# Fitting a minibinder to a cellobiose transporter subunit

The surface this binder covers is helical: a hydrophobic patch of phenylalanine, leucine and isoleucine, bordered by glutamates, amides and histidines. It belongs to the IIA component of a bacterial cellobiose PTS family porter.

Target sequence: MKKEDLQLAAFEIILNSGNARTLVHEAFNAMRDKNNQLAKQKLQEANDELLKAHQAQTDLLQEYANGTEIEMEIIMVHAQDHLMTTMTLREVAIEMLTLYQKVNEKGISS

Starting minibinder, 67 residues: SEELRKELLSIGIAAAIRVTDSDASPESQREFNRAAQELLDAVKRGDDEEALRRFERVMRLARRILQ

The two are predicted to dock like this:
Amino acid sequence: MKKEDLQLAAFEIILNSGNARTLVHEAFNAMRDKNNQLAKQKLQEANDELLKAHQAQTDLLQEYANGTEIEMEIIMVHAQDHLMTTMTLREVAIEMLTLYQKVNEKGISS
Amino acid sequence: SEELRKELLSIGIAAAIRVTDSDASPESQREFNRAAQELLDAVKRGDDEEALRRFERVMRLARRILQ
Repeated sequence: MKKEDLQLAAFEIILNSGNARTLVHEAFNAMRDKNNQLAKQKLQEANDELLKAHQAQTDLLQEYANGTEIEMEIIMVHAQDHLMTTMTLREVAIEMLTLYQKVNEKGISS
Repeated sequence: SEELRKELLSIGIAAAIRVTDSDASPESQREFNRAAQELLDAVKRGDDEEALRRFERVMRLARRILQ
């Protein structure tokens, strides 16, 4: 695998994960503002961005599984960490949205 | 050229890492990420002129954000 191809994959993972992370933070802000519909929309958009980053990761794993020698760069380690932590953050945000919705339904507001 | 694209990717990646890890507002992060995606897309197409234009915008935004 060319070094340029690895850099491109890392850049794509970092950017799509970054887009998703921004959207997750916007979802948290929307939850605090009691705008659960906007929060849900932002979490859906974050999922779309994470799917793009995950596809790039999956393609690399397939190359490795096929016996392609992949020279690990520190930038790719950072990109994978960024992707995994952002996926986890979104999963937490989904649970938090559910909690906010239940609180609002019972009239335990603020 | 391949050398140009390589250089733009290296510098663009470094900027993206710093902006993503920064305390920039969601709005600033979104604006930067949009510009960076356009750079990535231009590099993937092999459009050197477009890649340079998008790179210049990426760096301008990064400088503003990271001061």

Two binder helices lie across this surface. Each round mutates the template, meaning the best design so far, and is judged against it. All structures and binding changes here come from computation, not measurement.

## Helix 1 and the histidine edge

Problem, round 1: Is binding to the target preserved in the D21->K variant?

Solution: No, predicted binding is reduced, and D21 stays. This helix 1 aspartate only grazes the target's H78 and H82. The mutation reverses its charge, but the variant cannot be placed reliably on the target, so the contacts leave the loss unexplained.

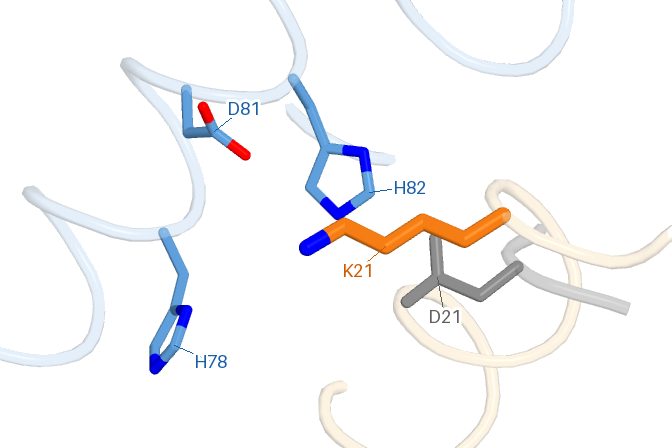
D21->K near target H78, D81 and H82, with the old side chain gray, the new one orange and target residues blue. Dashes in these pictures mark polar contacts in a single prediction; the discussion ignores those that don't recur across predictions.

Problem, round 2: Does T20->Q impair binding?

Solution: No, it improves predicted binding and joins the template. Threonine rests against the target's H82. The longer glutamine lies against target I14 and G18 and hydrogen bonds to the I14 backbone. Glycine leaves room on a helix surface, which probably helps the amide reach the main chain.

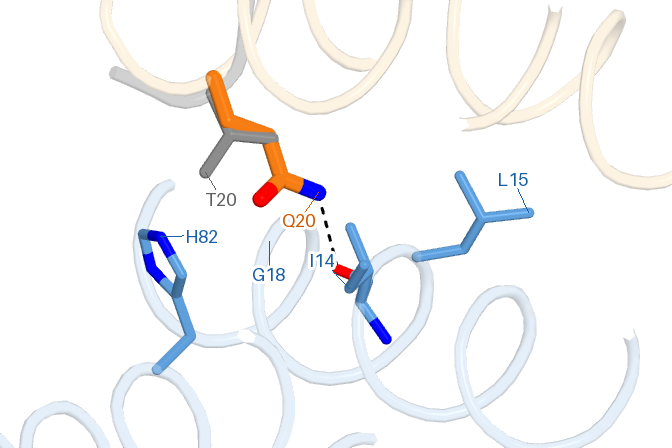
T20->Q beside target I14, L15, G18 and H82.

## Around the hydrophobic patch

Problem, round 3: Is the combination of R5->Q, A16->G and L40->F an improvement or a regression?

Solution: A large predicted regression, so none is kept. In the template, R5 forms a salt bridge with target E4, A16 sits close over the patch, and L40 on helix 2 covers target L8, F11 and E12. The variant has no dependable bound structure. Lost charge pairing, a floppier helix or a crowded ring could each contribute.

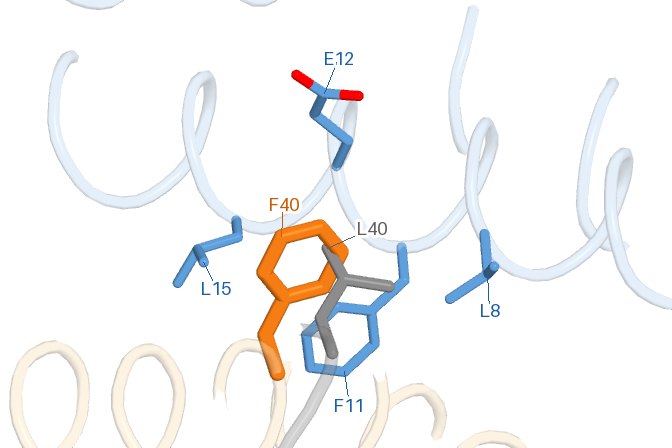
L40->F among target L8, F11, E12 and L15.

Problem, round 4: Does binding survive L40->N?

Solution: Yes, it is essentially preserved in the prediction, and the template keeps L40. Asparagine gives up target L8, still touches F11 and hydrogen bonds to E12. The binder's Q37 also bonds to that glutamate, so polar contacts may offset the lost packing.

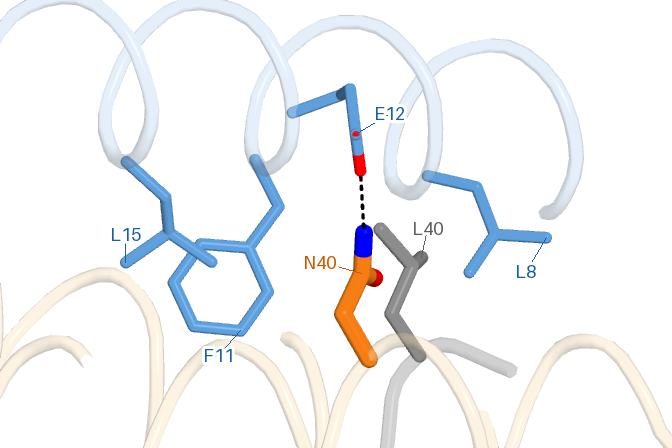
L40->N with target L8, F11, E12 and L15.

## Along helix 1

Problem, round 5: Does K6->Q weaken binding?

Solution: No, computed binding improves, and Q6 is carried forward. Lysine only brushes the target's Q7. Glutamine settles against target E4, and a hydrogen bond involving backbone links it to Q7. The early part of helix 1 seems to seat more closely.

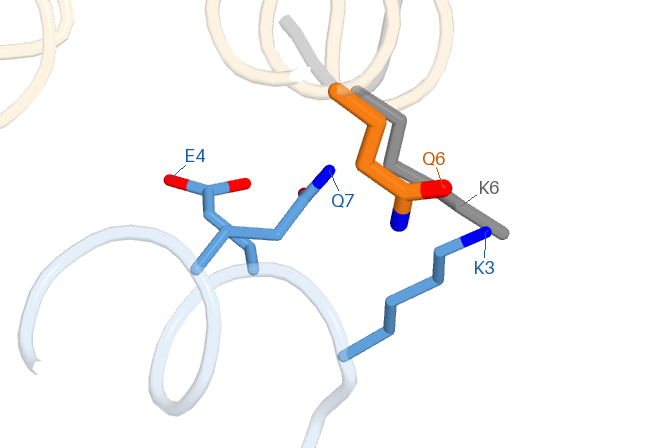
K6->Q next to target K3, E4 and Q7.

Problem, round 6: Is Q20->N a step forward or back?

Solution: Neither; it is predicted to perform on par, and Q20 stays. The shorter amide loses the hydrogen bond to the target's I14 backbone and only skims I14 and G18. That bond alone therefore seems insufficient to explain glutamine's advantage over threonine.

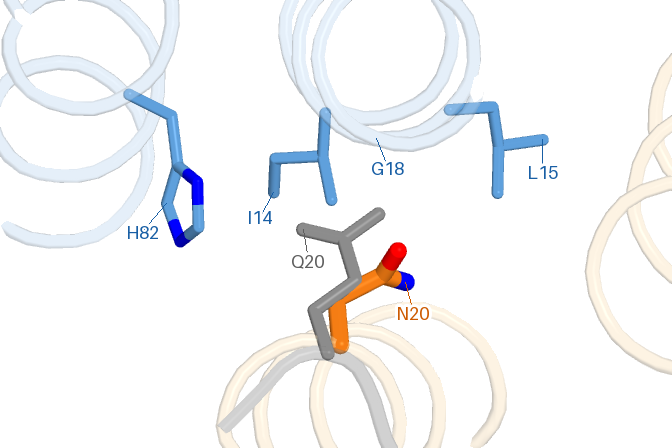
Q20->N beside target I14, L15, G18 and H82.

Problem, round 7: Is binding preserved with I17->H?

Solution: No, modelled binding falls, so I17 remains. Isoleucine nestles against the target's I14 and H78, whereas histidine leaves them to touch and hydrogen bond with H82. The new polar contact apparently cannot repay the lost hydrophobic fit. The binder's S10 also loses its hydrogen bond to target Q7.

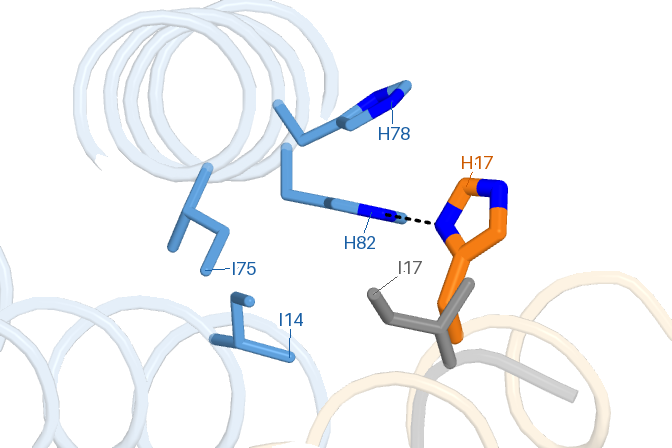
I17->H among target I14, I75, H78 and H82.

## The central phenylalanine and the rims

Problem, round 8: Do G12->A, D21->A and P26->L together impair binding?

Solution: No, they improve predicted binding, and all three enter the template. A12 sets a methyl group against target F11, which glycine hardly reaches. A21 makes no lasting target contact. On helix 2, P26 meets only target E26, while L26 extends to T22 and H25 as well. The binder's Q20 also gains a hydrogen bond to target H82. Broader packing and steadier helices are plausible causes, but no single mutation can claim the gain.

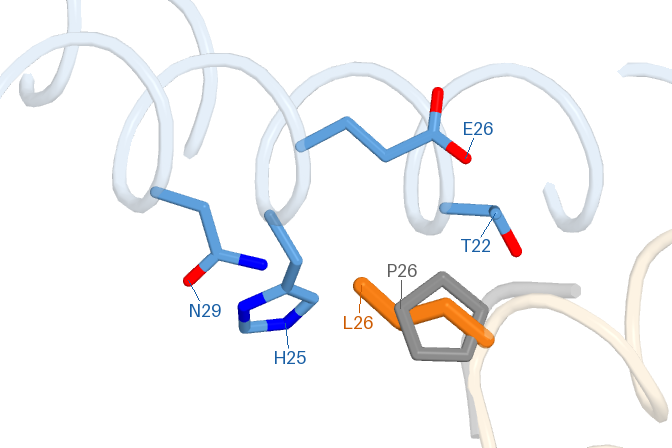
P26->L facing target T22, H25, E26 and N29.

Problem, round 9: Is the variant with Q6->E, A12->G and A36->G an improvement or a regression?

Solution: Neither; its computed binding matches the template, which stands. E6 keeps glutamine's contacts and adds target K3. The glycines loosen the packing, G12 on target F11 and G36 on F11 and L15, and binder S10 loses its bond to target Q7. These effects may be small or may cancel.

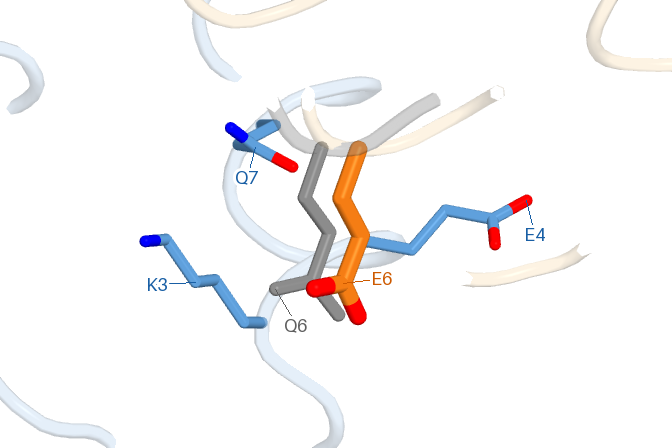
Q6->E next to target K3, E4 and Q7.

Problem, round 10: Does binding hold up with A12->G alone?

Solution: Yes, predicted binding is essentially preserved, and A12 stays. Removing the methyl group leaves only a faint touch on target F11, so this piece of packing appears dispensable.

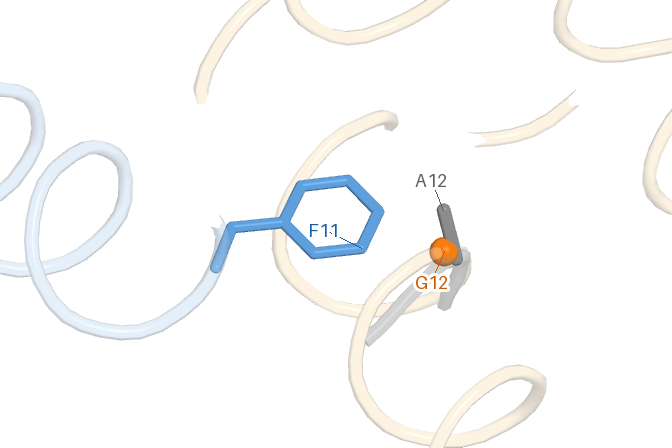
A12->G beside target F11.

Problem, round 11: Does L26->P impair binding?

Solution: No; binding is expected to remain intact, and the template retains L26. Proline keeps target E26 but gives up T22 and H25. Since positions 12 and 26 each revert without clear cost, the gain in round 8 may come from D21->A or from overlapping contributions.

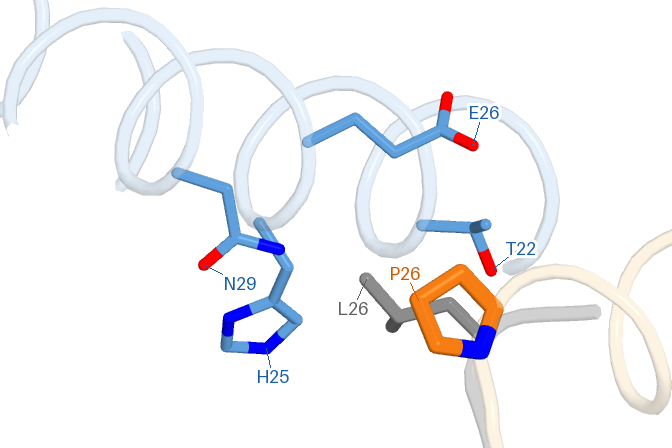
L26->P facing target T22, H25, E26 and N29.

## The middle of the target helix

Problem, round 12: Is A16->Q better or worse than the template?

Solution: Far worse in the prediction, so A16 stays. Alanine lightly touches target F11, I14 and L15. Glutamine presses on I14, while binder Q6, L9 and I13 all lose contact with target Q7. The larger side chain probably props helix 1 out of position. A residue with little contact can still have no room to grow.

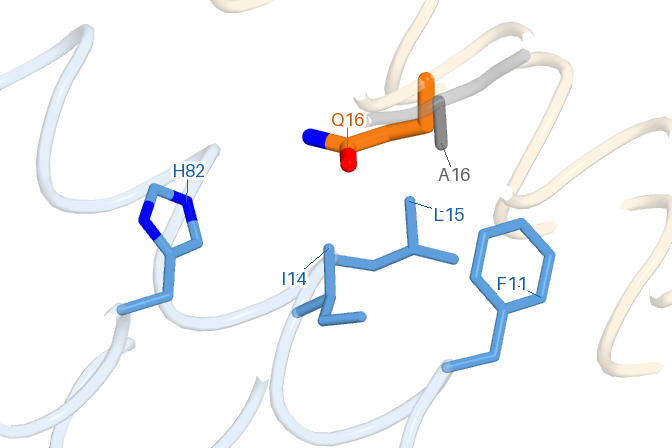
A16->Q among target F11, I14, L15 and H82.

Problem, round 13: Is binding preserved with E3->P, Q6->E and N33->L?

Solution: Yes, modelled binding is about the same, and none is adopted. Binder position 3 has no stable target contact either way. E6 keeps glutamine's contacts but brings a negative charge near target E4. On helix 2, L33 trades a hydrogen bond to target N19 for wider packing across L15, G18 and N19, possibly an even exchange.

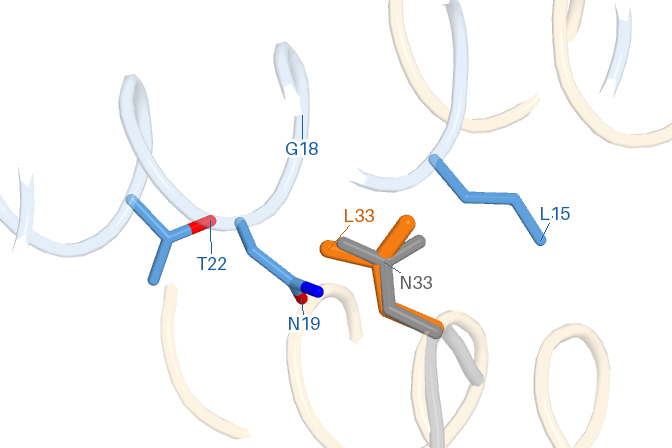
N33->L over target L15, G18, N19 and T22.

Problem, round 14: Does Q20->R impair binding?

Solution: Yes, predicted binding is severely impaired, and Q20 remains. Glutamine hydrogen bonds to the target's I14 backbone and H82. Arginine still touches H82 but loses those bonds and ends up against target R21. Charge repulsion and extra bulk likely compound the loss.

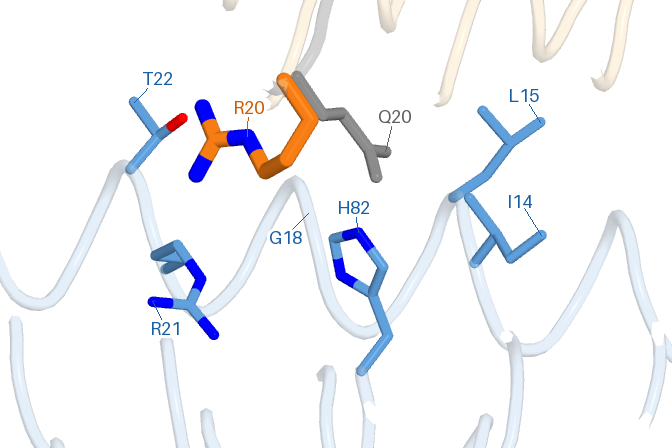
Q20->R near target I14, G18, R21 and H82.

## The acidic border

Problem, round 15: Is L40->K an improvement or a regression?

Solution: A predicted improvement, and K40 joins the template. Leucine contacts target L8, F11, E12 and L15, whereas lysine keeps F11 and E12. Binder Q37 now meets target L15, and binder N33 shifts its hydrogen bond from target N19 to the L15 backbone. Lysine's hydrocarbon stem and positive tip may suit this boundary between greasy and acidic surface, although no salt bridge appears.

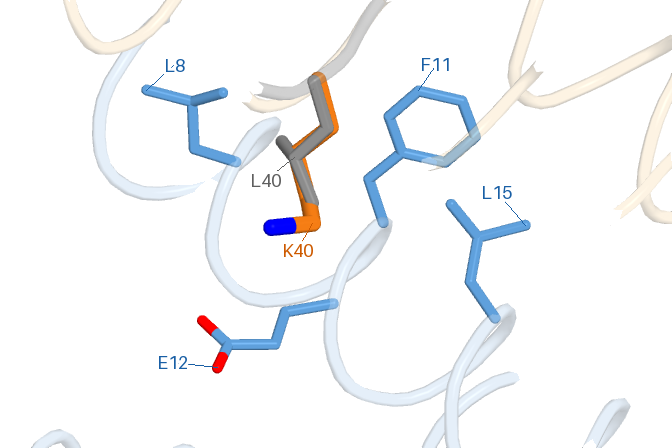
L40->K among target L8, F11, E12 and L15.

Problem, round 16: Is binding preserved with Q6->E alone?

Solution: Yes, computed binding is essentially unchanged, and Q6 stays. Both residues lie against target K3 and E4 and keep the backbone hydrogen bond with Q7. Their shared shape seems to matter more than their difference in charge.

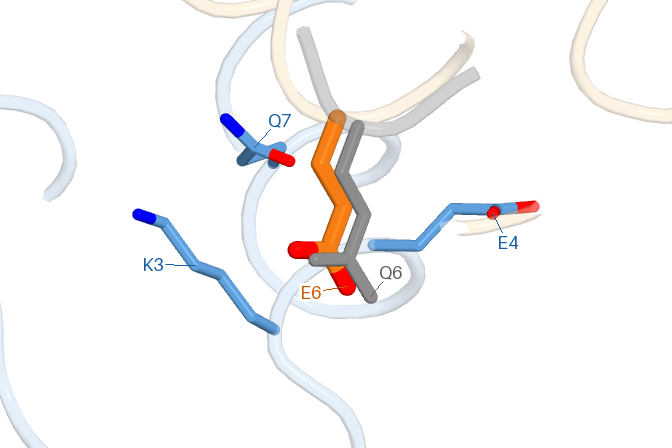
Q6->E alongside target K3, E4 and Q7.

## The whole interface

The best design is the template from round 15, carrying K6->Q, G12->A, T20->Q, D21->A, P26->L and L40->K. It is predicted to bind far better than the start, with a confidently modelled interface.

Final sequence: SEELRQELLSIAIAAAIRVQASDASLESQREFNRAAQELKDAVKRGDDEEALRRFERVMRLARRILQ

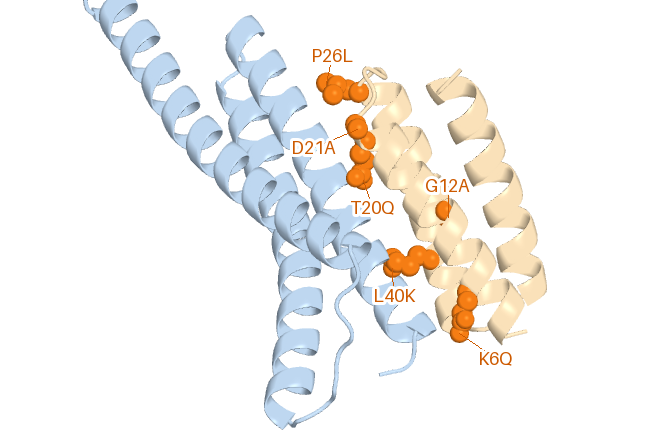
The final complex, with the target pale blue, the binder pale orange and side chains that differ from the start as orange spheres.

The predictions favor a hydrophobic center, with binder L9, I13 and A36 around target F11, and binder I17 against target I14 and H78. The case for L9 and I13 rests on contacts alone, as does that for the salt bridges from binder R5 and R30 to target E4 and E26. Position 16 favors a small alanine.

Around that center, the predictions favor polar side chains: glutamine or glutamate at binder position 6, a neutral amide at 20 and lysine at 40. Positions 12 and 26 tolerate both residues tried, and alanine is compatible with 21. The things to avoid are glutamine's bulk at 16, histidine in place of isoleucine at 17, and long, positively charged side chains at 20 or 21, near the target's histidine edge.